# Shaping a minibinder for a Prevotellaceae cyclic nucleotide-binding protein

An arginine sits in a loop of the target, a cyclic nucleotide-binding domain-containing protein from Prevotellaceae, close to a hydrophobic stretch of helix. A 94-residue minibinder is modelled against this site. All structures and outcomes here are computed predictions, untested by experiment.

Target sequence: MHTELQEHLLELPLFQGMSRNDLEQILSETKFRQLSFARGKVIVHEGETCNKLFFLVKGQITTTCHSDDKSYSITETLAAPNILQPERIFGLMQRYTRTFAAKTNCDLICLGKKEVMLMSDNYEIFRLNLLNIICTLSQRSDRQMWKLRPKGIRQKIARFIEERSLRPAGEKIVNIKMERLAEEISESRLNVSKALKAMNDEGIISLRRGEFCVHAFERMLM

Starting binder: MKKSYIFIFMMDLRGNRLEAEIILNGKPYKLIFEDEDGDLTIEVFELKGGKYVPSDSVSKDQLIEVTKALIRMADLGSAKMYLFLSKFLESLKR

Co-folded model of the target and the binder:
Amino acid sequence: MHTELQEHLLELPLFQGMSRNDLEQILSETKFRQLSFARGKVIVHEGETCNKLFFLVKGQITTTCHSDDKSYSITETLAAPNILQPERIFGLMQRYTRTFAAKTNCDLICLGKKEVMLMSDNYEIFRLNLLNIICTLSQRSDRQMWKLRPKGIRQKIARFIEERSLRPAGEKIVNIKMERLAEEISESRLNVSKALKAMNDEGIISLRRGEFCVHAFERMLM
Amino acid sequence: MKKSYIFIFMMDLRGNRLEAEIILNGKPYKLIFEDEDGDLTIEVFELKGGKYVPSDSVSKDQLIEVTKALIRMADLGSAKMYLFLSKFLESLKR
Repeated sequence: MHTELQEHLLELPLFQGMSRNDLEQILSETKFRQLSFARGKVIVHEGETCNKLFFLVKGQITTTCHSDDKSYSITETLAAPNILQPERIFGLMQRYTRTFAAKTNCDLICLGKKEVMLMSDNYEIFRLNLLNIICTLSQRSDRQMWKLRPKGIRQKIARFIEERSLRPAGEKIVNIKMERLAEEISESRLNVSKALKAMNDEGIISLRRGEFCVHAFERMLM
Repeated sequence: MKKSYIFIFMMDLRGNRLEAEIILNGKPYKLIFEDEDGDLTIEVFELKGGKYVPSDSVSKDQLIEVTKALIRMADLGSAKMYLFLSKFLESLKR
């Protein structure tokens, strides 16, 4: 087993807290695949069957989700260490809902579904870490319905992004026409344009044709 | 080389104060992160006799590892927790 693989496992969330003896046993018994993707390459496409866990160990990736009619999309940047939609490997809906692509040259590790099941059976800490990740995602999703309705246009724009984002923080690129954004948040196009320009002038977002970038979404929510 | 074993039981952010209950290297701890107008403090408690009492058994390097683990979980679920804990990680690394 490659020494570099051992070092990467120690930094992955699902393996954190496992003993050295357990990690040595896992490396001797478990088939990990190491993958590299050049900048711009797609790692998984939206709608693909999720039959393995991908772990980002080096570099940055983007994750993109489109509206059902494909008229707008939200792209988020994720940096290592990270995991790609682990909630899709089990349950009734086992397909990726987002496209993941390399933003920089990336190194990933993947585990097949059988290996995930065996590790969950044999290693309590792996099982509990996986449960914590899945439960946290579920708790975030459940909370969204009970949030106070936003009153200001900036808060409406933030809520629109929040509800469609895989992660609660980080960089978001919203590819949307102003007419469509105005429709989605029940505001006039003029008011949306003014609000976006104001946020751009303040440095909260950067405007481009047909899109805007929120540099640190967690700060927009504050 | 010496990585800490960290399991997170809970994280709860109320206003300017975050409580976390963890297992660190087999031993239960409670941590309280508090931000009083930029004055950042971390209090560490260990479980003795069924009660959490102040502890000095968690090193600065271990606190950094724990805070990173908490941030990774916050990145899945809460922007507020993420931003809050990031301040403490930055402070610990100085």

The binder's first strand lies against target Leu128 and Asn132, its first helix meets Ile133, Leu137 and that arginine, Arg167, and its second helix reaches Pro168, Glu218 and Met222. Each design is built on the running best and compared with it.

## 1. F7I and M73H

Binder Phe7, in the first strand, rests on target Leu128 and Asn132, and binder Met73, in the first helix, on Asn132 and Ile133. Are F7I and M73H bad news for binding?

Yes, predicted binding suffers. No reliable bound arrangement emerges, so contacts cannot show which substitution is responsible.

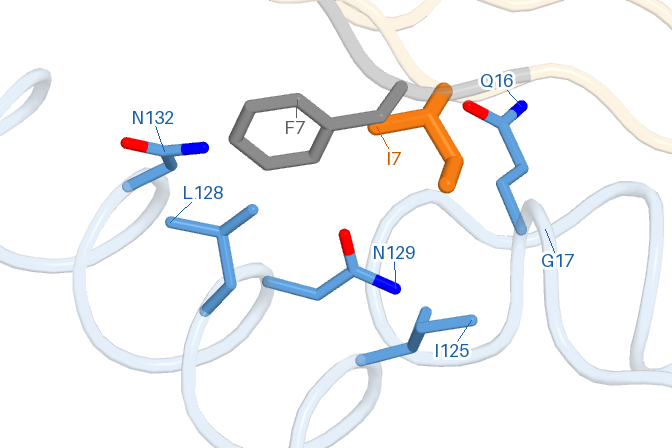
F7I near target Leu128 and Asn132, with the old side chain gray, the new one orange and target residues blue. Only one of the repeated predictions is pictured each time, with dashes for its possible hydrogen bonds; the description keeps to bonds found in a majority of the models.

## 2. S4T and A79L

Binder Ser4, in a loop, grazes target Gly17, while Ala79 of the second helix sits against target Pro168 and Glu218. Do S4T and A79L raise, lower or preserve binding?

They lower it, by prediction, and the binder's placement becomes uncertain. Leucine may crowd the target, though its effect is not isolated.

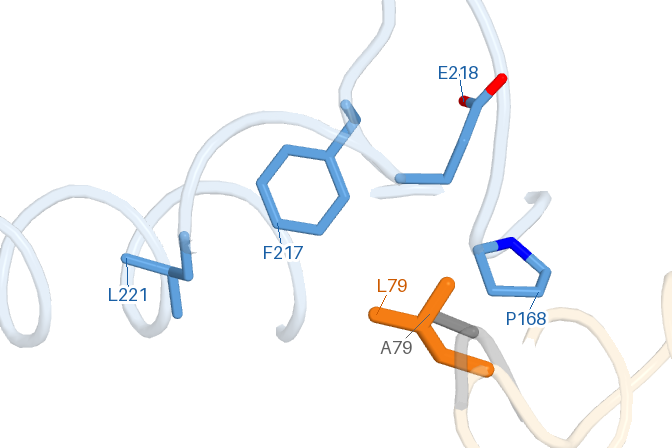
A79L beside target Pro168 and Glu218.

## 3. L83Y

Binder Leu83, in the second helix, touches target Met222. If we introduce L83Y, should we expect the binder to improve?

Yes, improvement is expected, and L83Y is carried forward. Tyrosine keeps Met222 and adds target Glu218 and Arg219, probably because its polar-tipped ring suits this partly charged surface. Elsewhere, binder Asp75 gains a salt bridge to target Arg167.

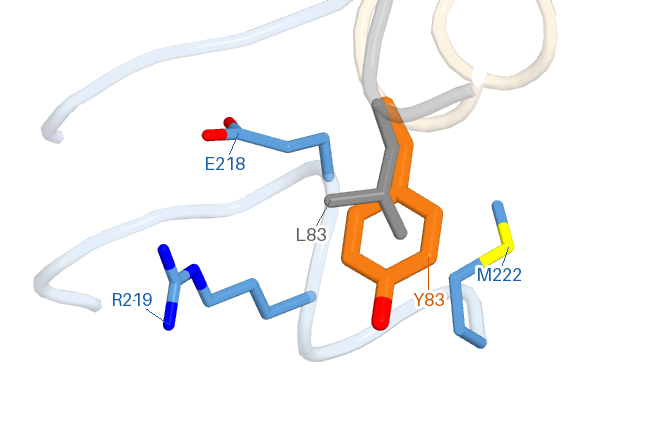
L83Y with target Glu218, Arg219 and Met222.

## 4. S78F and A79E

Binder Ser78, in the loop between the helices, brushes target Pro168, and binder Ala79 contacts Pro168 and Glu218. Is it true that S78F and A79E leave binding unaffected?

No, binding is predicted to drop, with no dependable model of the complex. Added bulk, or a negative charge near target Glu218, could be the cause.

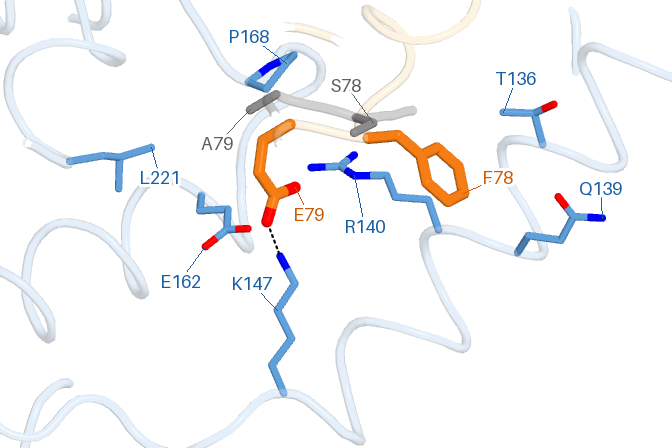
S78F and A79E near target Arg140, Glu162 and Pro168.

## 5. F7N and A79I

In the running best, Phe7 lies on target Ile125 and Leu128, and Ala79 on target Pro168 and Glu218. What's the verdict on F7N with A79I?

Very unfavourable, with much weaker predicted binding. The binder cannot be placed confidently. Asparagine plausibly suits the hydrophobic patch poorly, and branched isoleucine may not fit where alanine does.

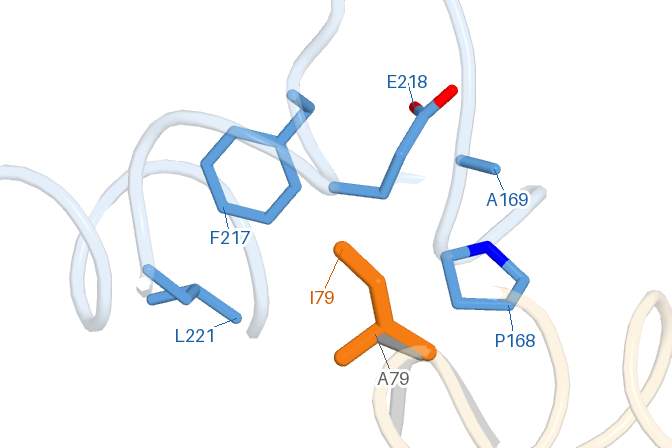
A79I beside target Pro168, Ala169 and Glu218.

## 6. L76Y and A79G

Binder Leu76, in the first helix, nestles among target Ile133, Leu137 and Arg167, while binder Ala79 meets Pro168 and Glu218. Are L76Y and A79G bad news?

No, good news: predicted binding rises, and both are kept. Tyr76 adds target Ile83, while Gly79 only skims alanine's partners. Binder Tyr5 gains a hydrogen bond to the target's Arg20 backbone, and binder Arg72 trades one with the Glu11 backbone for one with Gln16. The ring may fill the hydrophobic patch better, though this pair alone cannot assign credit.

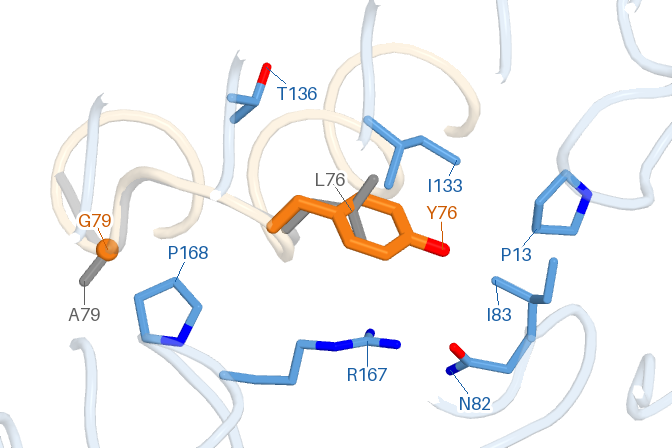
L76Y and A79G with target Ile83, Ile133, Arg167 and Pro168.

## 7. M73L and D75T

In the binder's first helix, Met73 touches target Asn132, Ile133 and Thr136, and Asp75 pairs with target Arg167. Do M73L and D75T raise, lower or preserve binding?

They lower predicted binding sharply. Leu73 misses target Thr136, and Thr75 hardly reaches Arg167 or Pro168. Losing the salt bridge and methionine's reach may both matter.

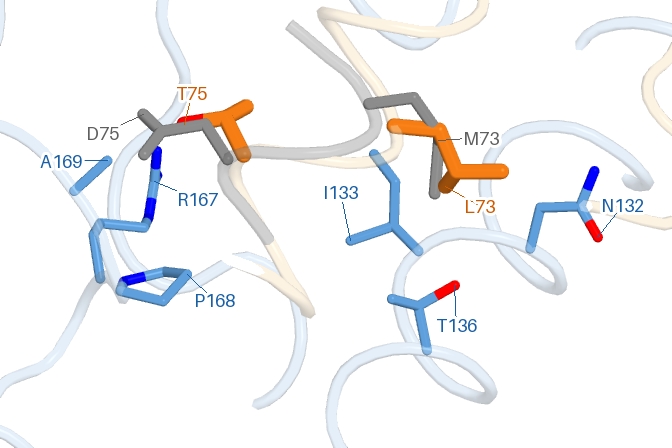
M73L and D75T near target Ile133, Thr136 and Arg167.

## 8. Y76A and K80N

Binder Tyr76 contacts target Ile83, Ile133, Leu137 and Arg167, whereas Lys80 in the second helix has no lasting target contact. Should we expect Y76A and K80N to improve the binder?

No, expect a steep decline. Ala76 loses all that packing, making only a backbone hydrogen bond to target Arg140, and binder Arg72 leaves Gln16 and Pro81. The missing ring seems the likelier cause.

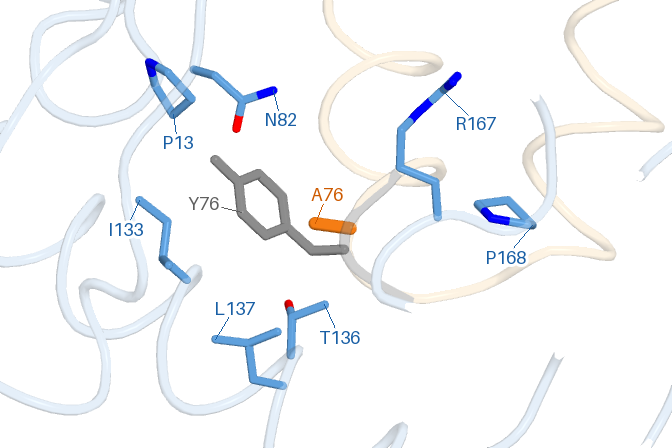
Y76A among target Ile133, Leu137 and Arg167.

## 9. K87L

Binder Lys87, in the second helix, makes no consistent contact with the target. Is it true that K87L leaves binding unaffected?

Yes, predicted binding is essentially unaffected, and the running best keeps its lysine. Leucine finds no partner either, which probably explains the tolerance, although binder Tyr5 loses a hydrogen bond to target Arg20.

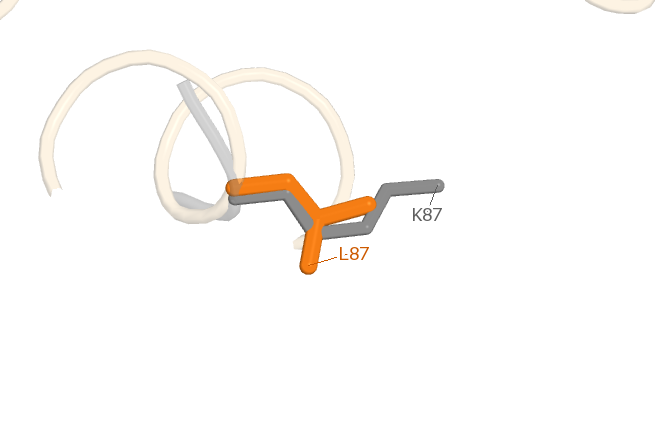
K87L, with no target residue close enough to draw.

## 10. Y76S

The ring of binder Tyr76 lies among target Ile83, Ile133, Leu137 and Arg167. What's the verdict on Y76S?

Strongly unfavourable, with far weaker computed binding. Like alanine, serine makes just a backbone hydrogen bond to target Arg140. Binder Tyr82 and Tyr83 gain hydrogen bonds to target Arg167 and the Pro168 backbone, respectively, but these apparently cannot replace the hydrophobic packing.

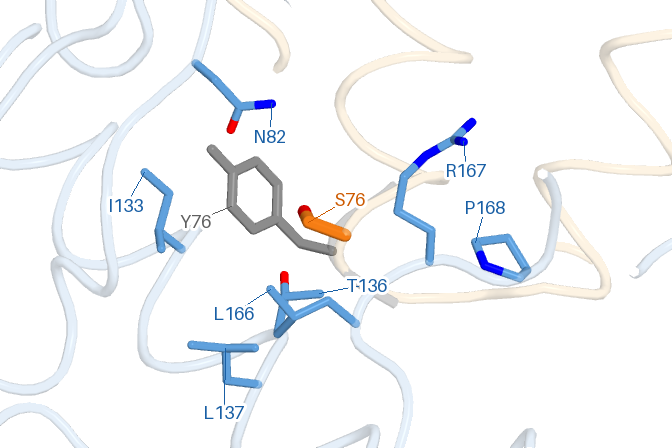
Y76S beside target Ile133, Leu137 and Arg167.

## 11. M1E and G79F

Met1, at the binder's tip, has no stable target contact, and binder Gly79 just brushes target Pro168 and Glu218. Do M1E and G79F spell bad news?

Yes, predicted binding suffers badly. Binder Glu1 grazes target Arg20, and Phe79 touches target Arg140, Glu162 and Ser165 through Pro168. Yet binder Ile8 loses its backbone hydrogen bond to target Asn132, suggesting that making room for the ring unsettles the rest of the interface.

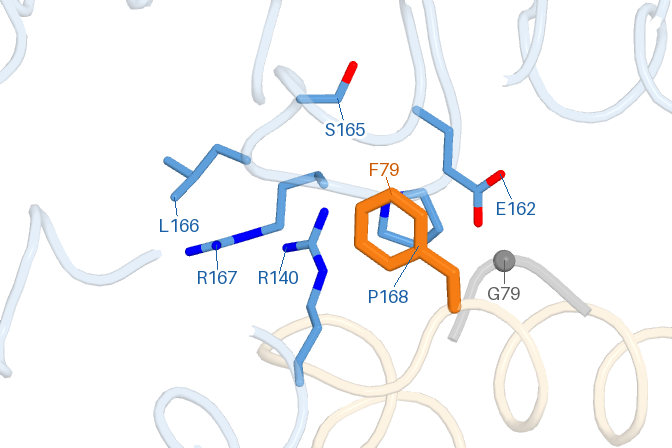
G79F with target Arg140, Glu162, Arg167 and Pro168.

## 12. Y76L

Binder Tyr76 spans target Ile83, Ile133, Leu137 and Arg167. Does Y76L raise, lower or preserve binding?

It lowers modelled binding. Leucine holds Ile133 and Leu137 but misses Ile83 and Arg167. Since binder Gly79 stays in place, this isolates an advantage for tyrosine, probably its longer, broader side chain.

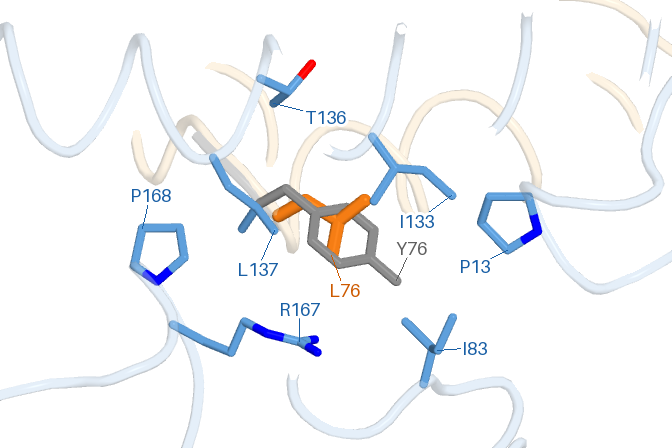
Y76L near target Ile83, Ile133, Leu137 and Arg167.

## 13. D75W and Y82K

Binder Asp75 forms the salt bridge with target Arg167, and Tyr82 in the second helix leans on target Ala169 and Glu218. If we introduce D75W and Y82K, should we expect improvement?

No, expect a large decline. Trp75 spreads over target Leu78, Arg167, Ala169 and Gly170, and Lys82 forms a salt bridge with target Glu218. These gains seemingly fail to offset the lost aspartate, the lost ring, or both.

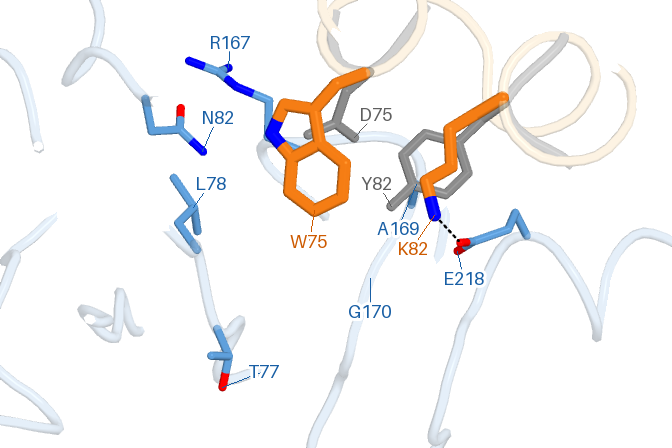
D75W and Y82K with target Arg167, Ala169 and Glu218.

## 14. Y5R and Y76F

Binder Tyr5, in a loop, touches target Leu10 and Gly17 through Arg20, hydrogen bonding to the last. Binder Tyr76 meets target Ile83, Ile133, Leu137 and Arg167. Is it true that Y5R and Y76F leave binding unaffected?

No, binding is predicted to rise, and both join the running best. Phe76 retains all of tyrosine's partners, so the hydroxyl looks dispensable. Arg5 covers only target Gly17 through Ser19, while binder Lys3 gains backbone hydrogen bonds to target Glu7 and Arg20. The benefit could come from a resettled loop, a less polar ring, or both.

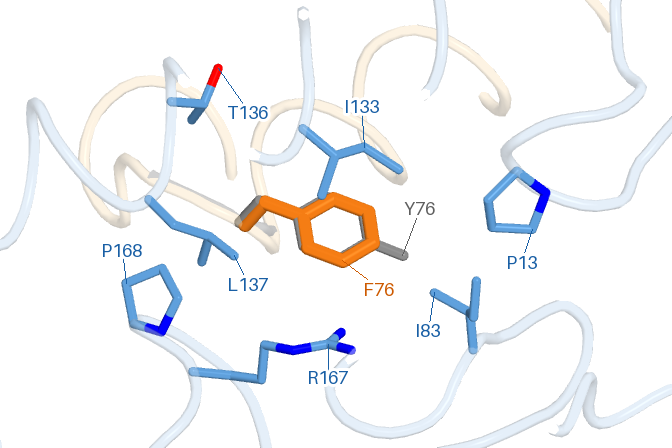
Y76F among target Ile83, Ile133, Leu137 and Arg167.

## 15. G79W and Y83E

Binder Gly79 lightly touches target Pro168 and Glu218, and binder Tyr83 rests on Glu218, Arg219 and Met222. What's the verdict on G79W with Y83E?

Unfavourable, with weaker predicted binding. Trp79 presses against target Pro168 and Glu218, while Glu83 loses target Arg219. Crowding by tryptophan is plausible, as is repulsion between the new glutamate and target Glu218.

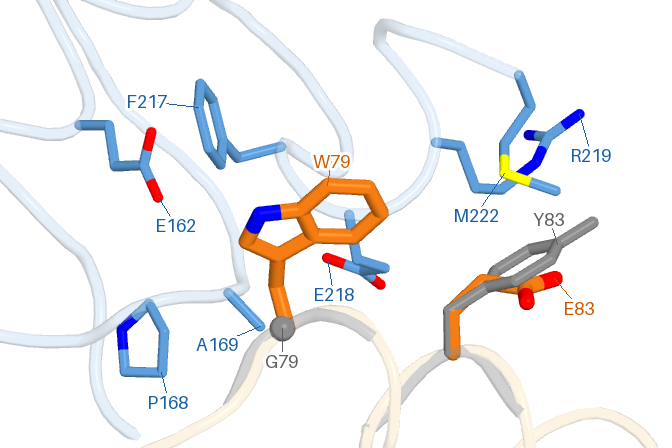
G79W and Y83E near target Pro168, Glu218, Arg219 and Met222.

## 16. D61E and F76R

In the binder's first helix, Asp61 has no regular target partner, while Phe76 contacts target Ile83, Ile133, Leu137 and Arg167. Are D61E and F76R bad news?

Yes, computed binding suffers. Glu61 also stays clear of the target, and Arg76 keeps only Ile133. A positive charge probably fits poorly among hydrophobic residues beside target Arg167, though the substitutions are not tested separately.

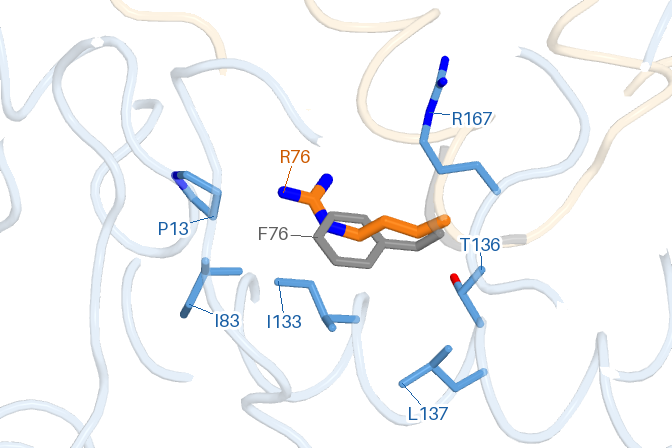
F76R beside target Ile83, Ile133 and Arg167.

## 17. F76L

Binder Phe76 sits against target Ile83, Ile133, Leu137 and Arg167. Does F76L raise, lower or preserve binding?

It lowers predicted binding. Leucine reaches only Ile133 and Arg167, and binder Met73 loses its contact with Ile133. Being hydrophobic appears insufficient here without the size of a ring.

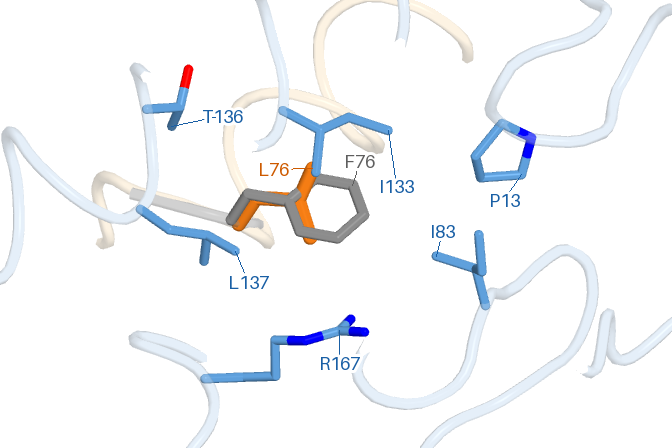
F76L with target Ile83, Ile133, Leu137 and Arg167.

## What does this target want from a binder?

Design 14 is the best overall, with predicted binding far better than the start's. Relative to the start, it carries Y5R, L76F, A79G and L83Y.

Final binder: MKKSRIFIFMMDLRGNRLEAEIILNGKPYKLIFEDEDGDLTIEVFELKGGKYVPSDSVSKDQLIEVTKALIRMADFGSGKMYYFLSKFLESLKR

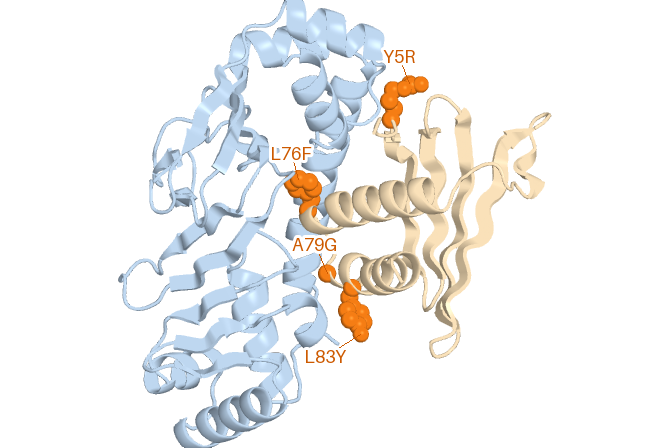
The final complex, with the target pale blue, the binder pale orange and side chains that differ from the start as orange spheres.

The predictions most clearly favor an aromatic ring at binder position 76, spanning target Ile83, Ile133, Leu137 and Arg167. They also favor tyrosine over leucine at binder position 83, against target Glu218, Arg219 and Met222. Single substitutions support both preferences.

Paired substitutions suggest, less firmly, keeping binder Phe7 on target Ile125 and Leu128, Met73 along the target's Ile133 helix, Asp75 opposite target Arg167, and Tyr82 against target Ala169 and Glu218. Arginine at binder position 5 fares well alongside Phe76, and position 79 seems best kept as small as glycine or alanine.

The predictions discourage small or positively charged residues at binder position 76, and leucine also falls short there. Bulk at position 79 and loss of the acidic side chain at 75 appear best avoided too, even when the replacement touches more of the target.